# Reshaping a nanobody against a MerR family regulator

The target is a MerR family transcriptional regulator from Actinomycetota, possibly a single domain of it.

Target sequence: MSTDPLHPLDDPDHPVLTMSQAAELLGVQAAFLRSLDSGGVLSPHRSPGGHRRYSRAQLRIAARVRVLLDDGHPLSSAQVIVQLQDDLADAVADADAARQELRDHDSRSA

Starting nanobody: QVQLQESGGGLVQAGGSLRLSCAASGYTSSIYFMGWYRQAPGKEREFVAAINRYGSTFYADSVKGRFTISRDNAKNTVYLQMNSLKPEDTAVYYCAAWTLLPGARDYWGQGTQVTVSS

A model of the two together, with the target as the first chain:
Amino acid sequence: MSTDPLHPLDDPDHPVLTMSQAAELLGVQAAFLRSLDSGGVLSPHRSPGGHRRYSRAQLRIAARVRVLLDDGHPLSSAQVIVQLQDDLADAVADADAARQELRDHDSRSA
Amino acid sequence: QVQLQESGGGLVQAGGSLRLSCAASGYTSSIYFMGWYRQAPGKEREFVAAINRYGSTFYADSVKGRFTISRDNAKNTVYLQMNSLKPEDTAVYYCAAWTLLPGARDYWGQGTQVTVSS
Repeated sequence: MSTDPLHPLDDPDHPVLTMSQAAELLGVQAAFLRSLDSGGVLSPHRSPGGHRRYSRAQLRIAARVRVLLDDGHPLSSAQVIVQLQDDLADAVADADAARQELRDHDSRSA
Repeated sequence: QVQLQESGGGLVQAGGSLRLSCAASGYTSSIYFMGWYRQAPGKEREFVAAINRYGSTFYADSVKGRFTISRDNAKNTVYLQMNSLKPEDTAVYYCAAWTLLPGARDYWGQGTQVTVSS
């Protein structure tokens, strides 16, 4: 298994990390990750043995919450901020895709 | 949004030392990890070392005990001290940053050549 903390982050949906591996990589406590699970910010997969597995995308979410807490935001606000950032990114991506489709359609119609 | 510039590469004799630097600019507050990868001719790029926002360090087995990663937060600069260099350390060394920006973007420098002669 690669020890590359940056390489696996390119596959956001694959839940390969245990709670302890995720905590070590991020420099956080396992209790922090559990609190994000409880608050609904993360929804980690469970292995056949019932243990939490974290994807690289979930690590990035946890890291973003942690940095907001360090900046003085309470947990509830940090969770909302992360969700709003992601919603905005999705909306921008959807708008860009729609604009590209219109340009492609106009070119084919001409 | 994040630019990385490597420096410090060069030619060195086996057993020698070099120190690489990587200066980050732009939206540097978004950086969670900074680190180094290397690519030798005809080989895949491989992980060398990384340091996270809170100072935890990670190393490939091949460089443990010989290389040390460190960070100067005031300068947004990461250093790789490479000691006891071997010819197999010859590669282009790339600085990389893993950021908190939405969209899961990684940023890479242009690379700096390290050549270790026998």

The site is mostly helical. The target's Leu25, Leu26, Leu59, Ala63 and Val67 offer a hydrophobic surface, bordered by charged residues such as Glu24, Arg60, Arg64 and Asp70.

Every structure and binding outcome here is a prediction, with no measurement behind it. Numbering is sequential along each chain, not by an antibody scheme. Substitutions are always in the nanobody, and each mutant is compared with the template, the best design up to that point.

## 1. Positions 58 and 99

Phe58, against the target's Glu24 and Leu25, becomes Val. Thr99, whose backbone hydrogen-bonds to the target's Arg60, becomes Arg. The modelled interaction gets far weaker, with no reliable placement of the nanobody. Valine may be too short, or the new arginine may repel Arg60.

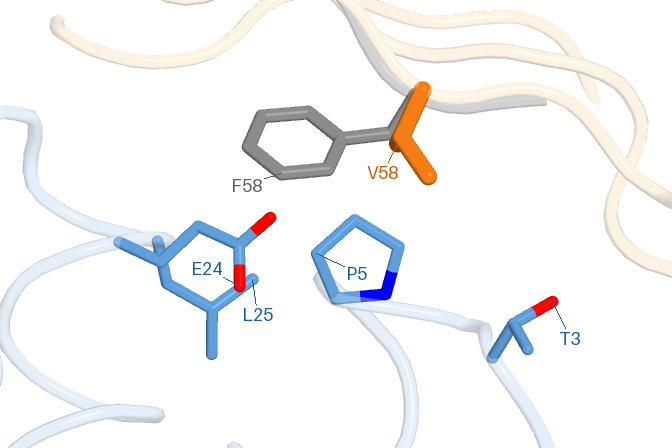
Phe58 to Val, laid onto the template's pose, with the old side chain gray, the new one orange and the target's Pro5, Glu24 and Leu25 blue. The close-ups each come from a single predicted structure, whose polar contacts are dashed; the discussion ignores those that don't recur across predictions.

## 2. Positions 53 and 54

This mutant pairs Arg53 to Pro with Tyr54 to Phe. Arg53 touches the target's Val67, while Tyr54 lies against its Arg66 and hydrogen-bonds to its Asp70. A much weaker modelled interaction follows, and the pose is uncertain. Phenylalanine lacks the bonding hydroxyl, and proline could distort CDR2.

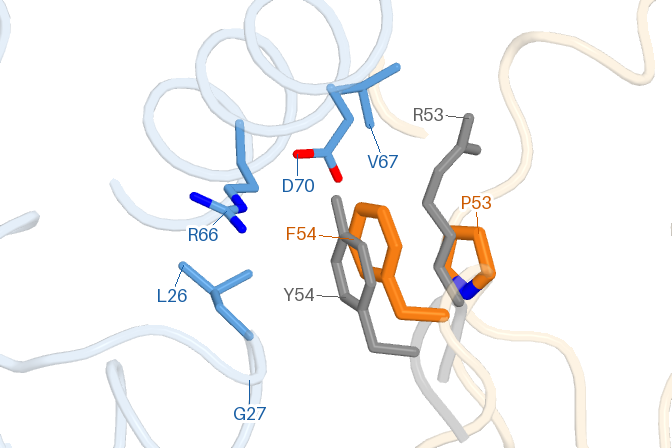
Arg53 to Pro and Tyr54 to Phe, near the target's Arg66, Val67 and Asp70.

## 3. Positions 32, 33 and 50

The substitutions are Tyr32 to Gly, Phe33 to Leu and Ala50 to Thr. Tyr32 covers the target's Leu26, Ala63 and Val67 and hydrogen-bonds to the Leu26 backbone. Phe33 meets the target's Pro5, Leu6 and Leu25, while Ala50 has no lasting contact.

The modelled interaction weakens sharply, leaving no dependable pose. Removing both CDR1 rings probably uncovers much of the hydrophobic surface.

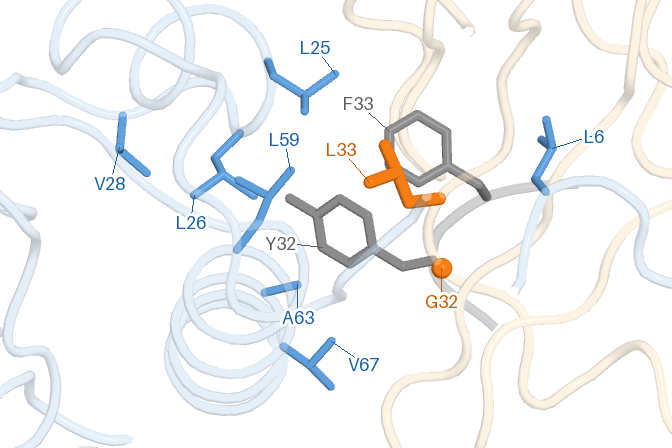
Tyr32 to Gly and Phe33 to Leu, by the target's Leu25, Leu26, Ala63 and Val67.

## 4. Positions 33, 54, 96 and 104

Next come Phe33 to Asn, Tyr54 to Lys, Ala96 to Val and Ala104 to Pro. The rings contact the target's Leu25 and Asp70 respectively, and the alanines graze its Leu6 and Arg60. Together these make the modelled interaction far weaker, and no convincing complex forms. Losing the rings is one plausible cause among several.

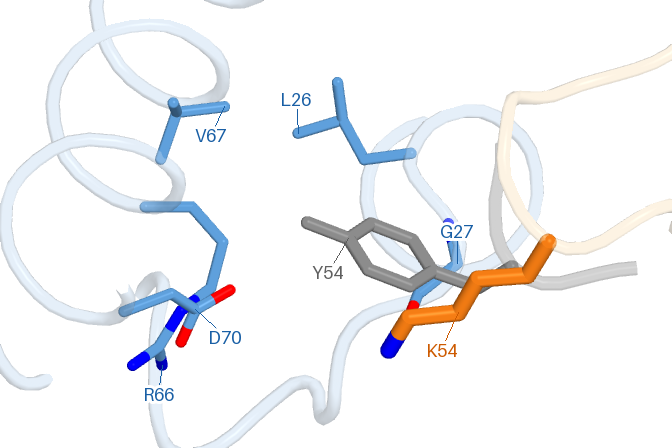
Tyr54 to Lys, beside the target's Arg66 and Asp70.

## 5. Positions 53 and 54

Arg53 to His and Tyr54 to Gln alter the residues facing the target's Arg66, Val67 and Asp70. Again the modelled interaction is much weaker and the placement unreliable. Glutamine can hydrogen-bond but may lack tyrosine's reach and flat face; histidine could also be responsible.

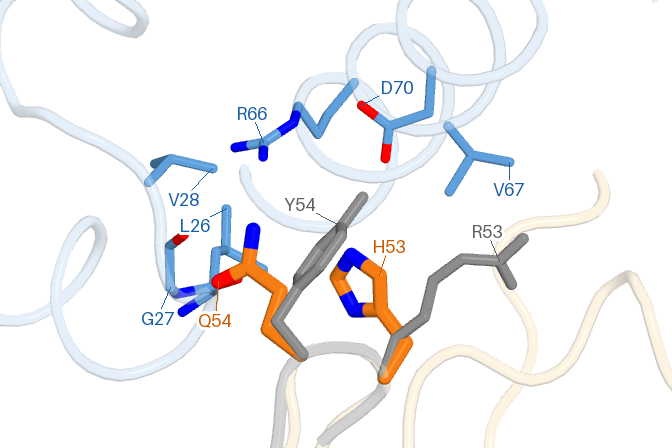
Arg53 to His and Tyr54 to Gln, laid onto the template's pose near the target's Arg66, Val67 and Asp70.

## 6. Positions 58, 96 and 98

Here Phe58 to Asn joins Ala96 to Trp and Trp98 to Tyr. Phe58 rests on the target's Glu24 and Leu25, Ala96 brushes its Leu6, and Trp98 contacts its Leu6, Leu9, Leu59 and Arg60. The modelled interaction falls off steeply, with no trustworthy pose. Trp96 may crowd the interface, or the more polar replacements may suit the leucines poorly.

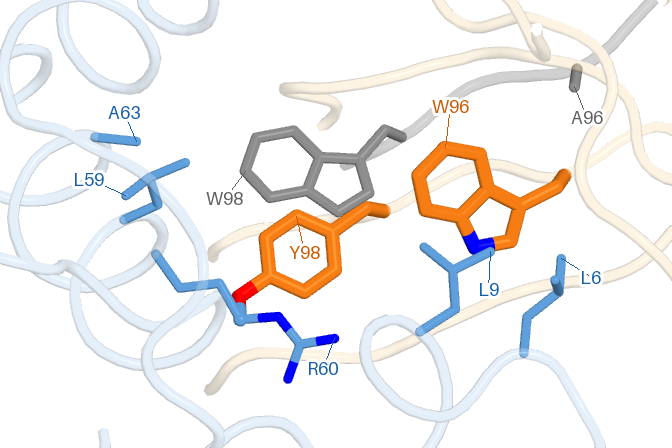
Ala96 to Trp and Trp98 to Tyr, near the target's Leu6, Leu9, Leu59 and Arg60.

## 7. Positions 98 and 103

Trp98 to Phe changes the ring lying between the target's Leu6, Leu9, Leu59 and Arg60, and Gly103 to Arg changes a residue with no stable contact. The modelled interaction gets stronger, and this mutant becomes the template.

Phe98 keeps Leu59 and Arg60, while Arg103 reaches the target's Asp86 and forms a salt bridge with its Asp90. The nanobody's Phe33, Pro102 and Ala104 gain contacts with the target's Leu59, Arg64 and Arg60 respectively. The new charge pair probably helps, and the smaller ring may let CDR3 settle closer.

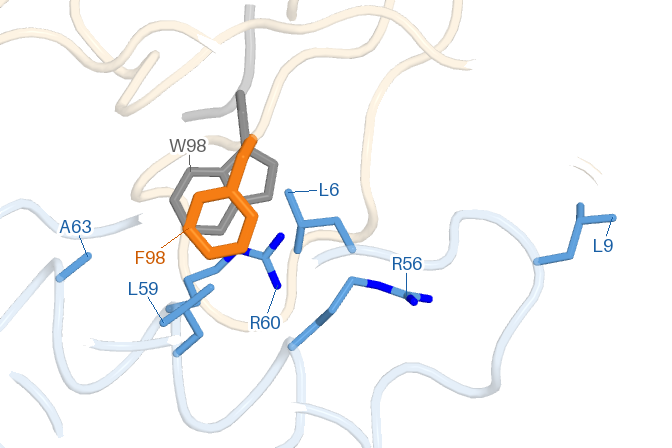
Trp98 to Phe, among the target's Leu6, Leu9, Leu59 and Arg60.

## 8. Positions 33 and 103

Phe33, now on the target's Leu6 and Leu59, becomes Tyr, and Arg103, paired with the target's Asp90, returns to Gly. This weakens the modelled interaction. Tyr33 touches the target's Leu25 instead, and Gly103 holds no contact. The lost salt bridge is a likely cost, though a hydroxyl among leucines could be another.

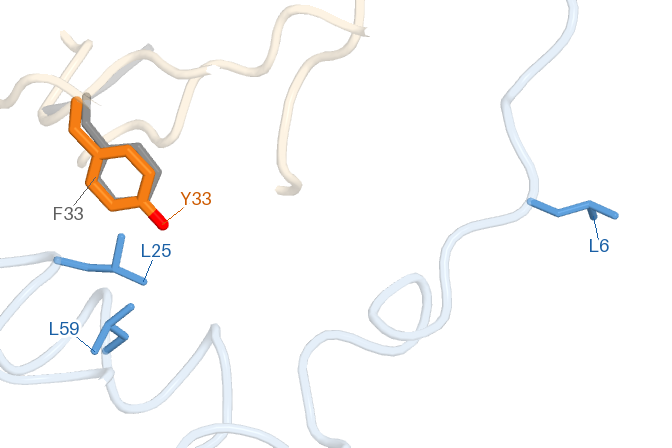
Phe33 to Tyr, near the target's Leu6, Leu25 and Leu59.

## 9. Positions 32, 53 and 58

This mutant carries Tyr32 to Lys, Arg53 to Thr and Phe58 to Tyr. Tyr32 covers the target's Leu26, Ala63 and Val67, Arg53 skims Val67, and Phe58 meets the target's Pro5, Glu24 and Leu25. The result is a far weaker modelled interaction without a settled pose. Lysine's charge on that hydrophobic patch is a reasonable suspect.

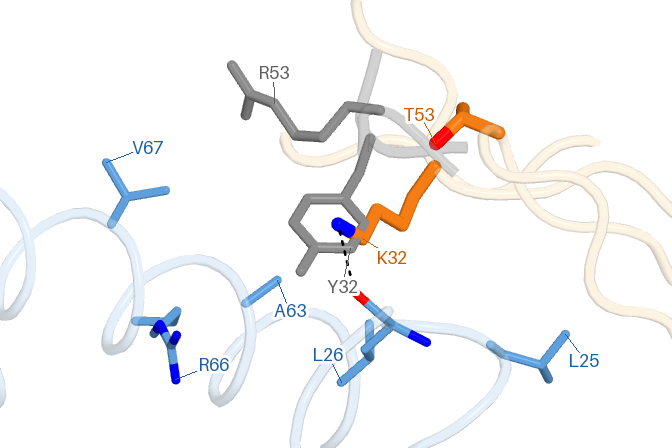
Tyr32 to Lys and Arg53 to Thr, by the target's Leu26, Ala63 and Val67.

## 10. Positions 32, 56 and 58

Tyr32, hydrogen-bonded to the target's Leu26 backbone, becomes Phe. Ser56, without a regular partner, becomes Asn, and Phe58, on the target's Pro5, Glu24 and Leu25, becomes Leu. The modelled interaction is essentially unchanged, so the template stays.

Phe32 loses the hydrogen bond but retains the hydrophobic contacts. Asn56 reaches the target's Gly27, and Leu58 trades the target's Pro5 for its Gln21. These changes may each be minor, or may cancel.

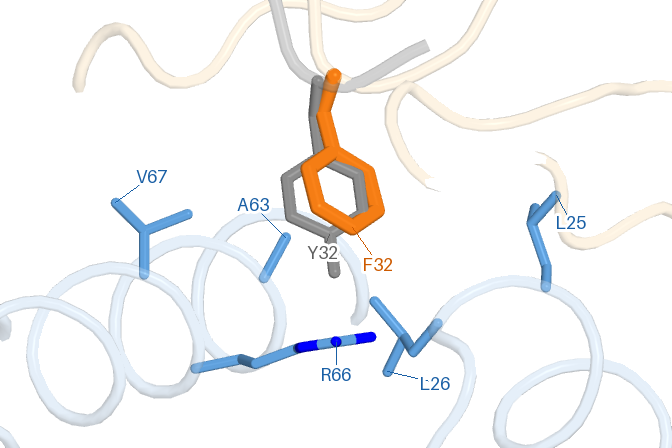
Tyr32 to Phe, against the target's Leu26, Ala63 and Val67.

## 11. Positions 56, 58, 101 and 104

Ser56 to Asn and Phe58 to Leu recur, now with Leu101 to Val and Ala104 to Ser. Leu101 only grazes the target's Arg60, whereas Ala104 rests against it and hydrogen-bonds to it through the backbone. The modelled interaction strengthens, and all four substitutions enter the template.

Asn56 and Leu58 repeat their contacts from mutant 10, Val101 remains marginal, and Ser104 adds a side-chain hydrogen bond to Arg60. The nanobody's Trp108 gains the target's Leu9, while Phe33 loses the target's Leu59. The serine bond is a plausible contributor, though it is not tested alone.

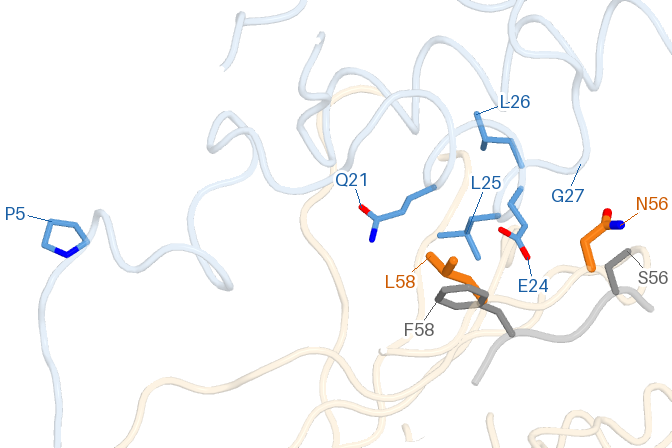
Ser56 to Asn and Phe58 to Leu, near the target's Gln21, Glu24, Leu25 and Gly27.

## 12. Positions 32, 34 and 58

The substitutions are Tyr32 to Phe, Met34 to Ile and Leu58 to Lys. Tyr32 now hydrogen-bonds to the target's Arg66 as well as its Leu26 backbone, Met34 has no steady partner, and Leu58 touches the target's Gln21, Glu24 and Leu25. A stronger modelled interaction makes this the new template.

Lys58 preserves leucine's contacts and adds a salt bridge to Glu24, probably because its long chain can both cover Leu25 and deliver a charge. Phe32 keeps its hydrophobic contacts without the hydrogen bonds, and any effect of Ile34 appears indirect. Phe33 regains the target's Leu59, while the nanobody's Arg45 leaves the target's Leu9.

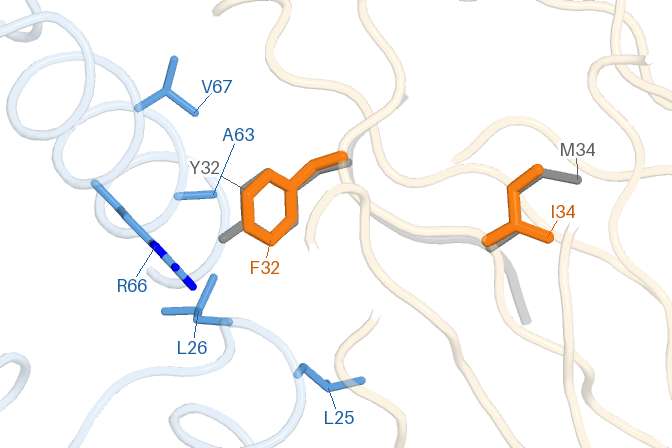
Tyr32 to Phe and Met34 to Ile, shown with the target's Leu26, Ala63, Arg66 and Val67.

## 13. Positions 100 and 106

Leu100, against the target's Ala63, Arg64 and Val67, becomes Glu. Asp106, salt-bridged to the target's Arg56 and Arg60, becomes Arg. The modelled interaction gets far weaker, and no credible pose remains. Charge reversal at 106 likely brings repulsion, while Glu100 puts a charge on a largely nonpolar surface.

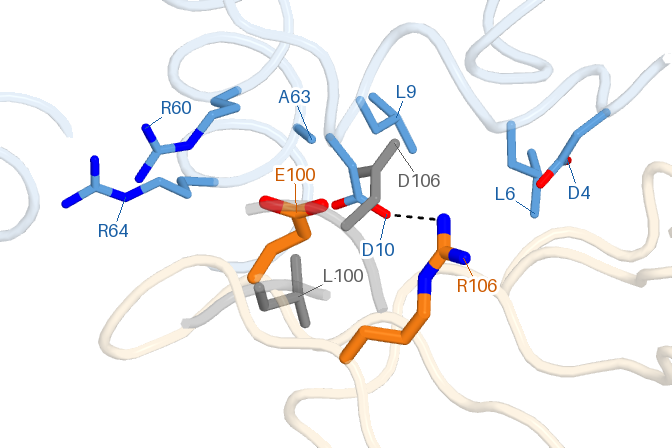
Leu100 to Glu and Asp106 to Arg, near the target's Arg60, Ala63 and Arg64.

## 14. Positions 33, 53 and 104

This mutant combines Phe33 to Asp, Arg53 to Tyr and Ser104 to Ala. Phe33 contacts the target's Leu25 and Leu59, Arg53 brushes its Val67, and Ser104 hydrogen-bonds to its Arg60. The modelled interaction weakens greatly.

The pose shifts: Asp33 and Tyr53 find no lasting partners, and Ala104 keeps only the backbone bond. The nanobody's Asn52 and Lys58 lose the target's Leu25, and Asn56 loses the target's Gly27. A carboxylate between leucines may be what dislodges CDR2.

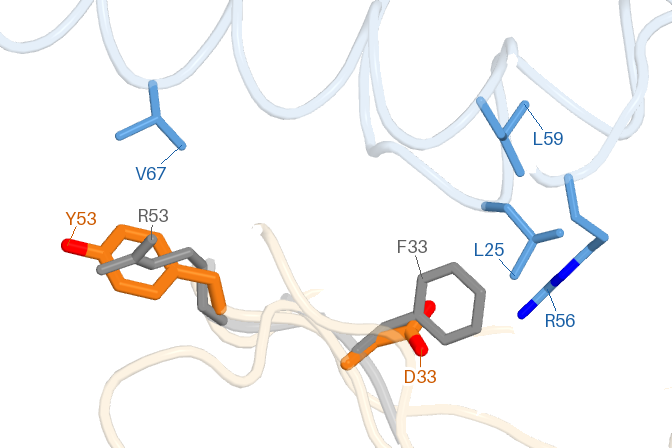
Phe33 to Asp and Arg53 to Tyr, with the target's Leu25, Leu59 and Val67.

## 15. Positions 98 and 102

Phe98, against the target's Arg56, Leu59 and Arg60, returns to Trp, and Pro102, against its Arg64 and Gln85, becomes Glu. The modelled interaction ends up much weaker, with the placement in doubt. The starting design accommodates tryptophan, so losing proline's rigidity may matter more, unless the altered interface now lacks room for the larger ring.

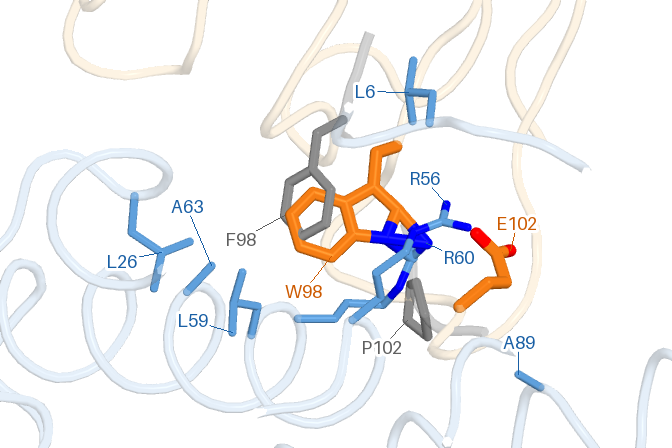
Phe98 to Trp and Pro102 to Glu, shown with the target's Arg56, Leu59 and Arg60.

## 16. Positions 32, 52 and 103

The changes are Phe32 to Leu, Asn52 to Pro and Arg103 to Tyr. Phe32 covers the target's Leu26, Ala63 and Val67, Asn52 hydrogen-bonds to its backbone at Leu25 and Leu26, and Arg103 pairs with its Asp90. The modelled interaction drops heavily, and no reliable complex emerges. Proline cannot donate those hydrogen bonds and tyrosine cannot form the salt bridge, so the causes may be several.

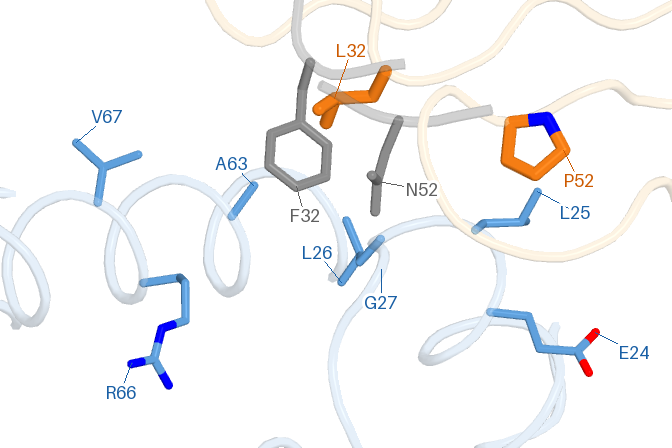
Phe32 to Leu and Asn52 to Pro, by the target's Leu25, Leu26, Ala63 and Val67.

## 17. Positions 99 and 100

Thr99, backbone-bonded to the target's Arg60, becomes Asp, and Leu100, on the target's Ala63, Arg64 and Val67, becomes Ile. The modelled interaction gets weaker. Asp99 keeps the backbone bond but gains no salt bridge. Ile100 adds a backbone hydrogen bond to Arg64 yet loses Val67, suggesting that leucine's shape fits better.

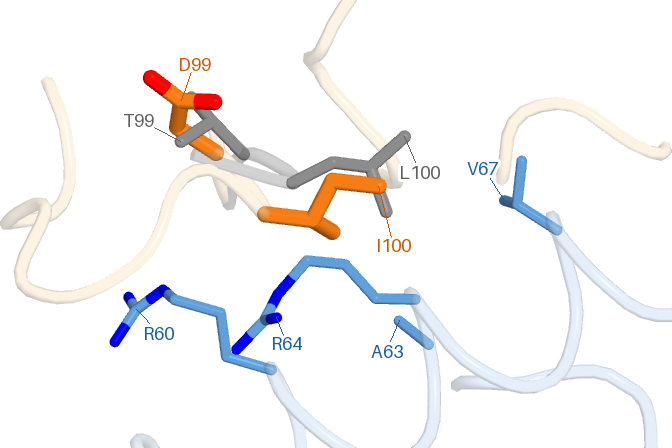
Thr99 to Asp and Leu100 to Ile, near the target's Arg60, Ala63, Arg64 and Val67.

## The resulting design

Mutant 12 is the best overall, with a confidently predicted interface and a modelled interaction far stronger than at the start. It carries Tyr32 to Phe, Met34 to Ile, Ser56 to Asn, Phe58 to Lys, Trp98 to Phe, Leu101 to Val, Gly103 to Arg and Ala104 to Ser.

Final sequence: QVQLQESGGGLVQAGGSLRLSCAASGYTSSIFFIGWYRQAPGKEREFVAAINRYGNTKYADSVKGRFTISRDNAKNTVYLQMNSLKPEDTAVYYCAAFTLVPRSRDYWGQGTQVTVSS

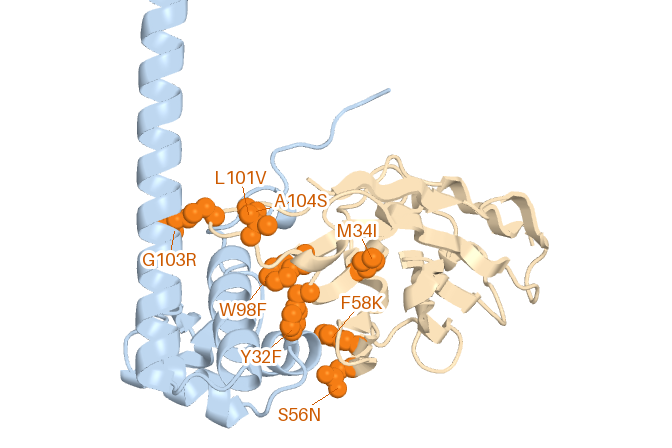
The final complex, with the target pale blue, the nanobody pale orange and side chains that differ from the start as orange spheres.

## What this target wants

The predictions favor a hydrophobic center: Phe32, Phe33, Phe98 and Leu100 over the target's Leu25, Leu26, Leu59, Ala63 and Val67. At position 32, the ring seems to matter more than a hydroxyl.

Around that center they favor matched charges: Lys58 with the target's Glu24, Arg103 with its Asp90, and Asp106 with its Arg56 and Arg60. Asn52, Tyr54 and Ser104 supply hydrogen bonds to the target's Leu25 and Leu26 backbone, Asp70 and Arg60 respectively.

They disfavor small or charged residues in the center, positive charge facing the target's Arg60, and prolines at positions 52 and 53. Every mutant replacing Arg53 also fares badly, which its slight contact does not explain. Because substitutions always come in groups, these preferences for individual positions remain inferences.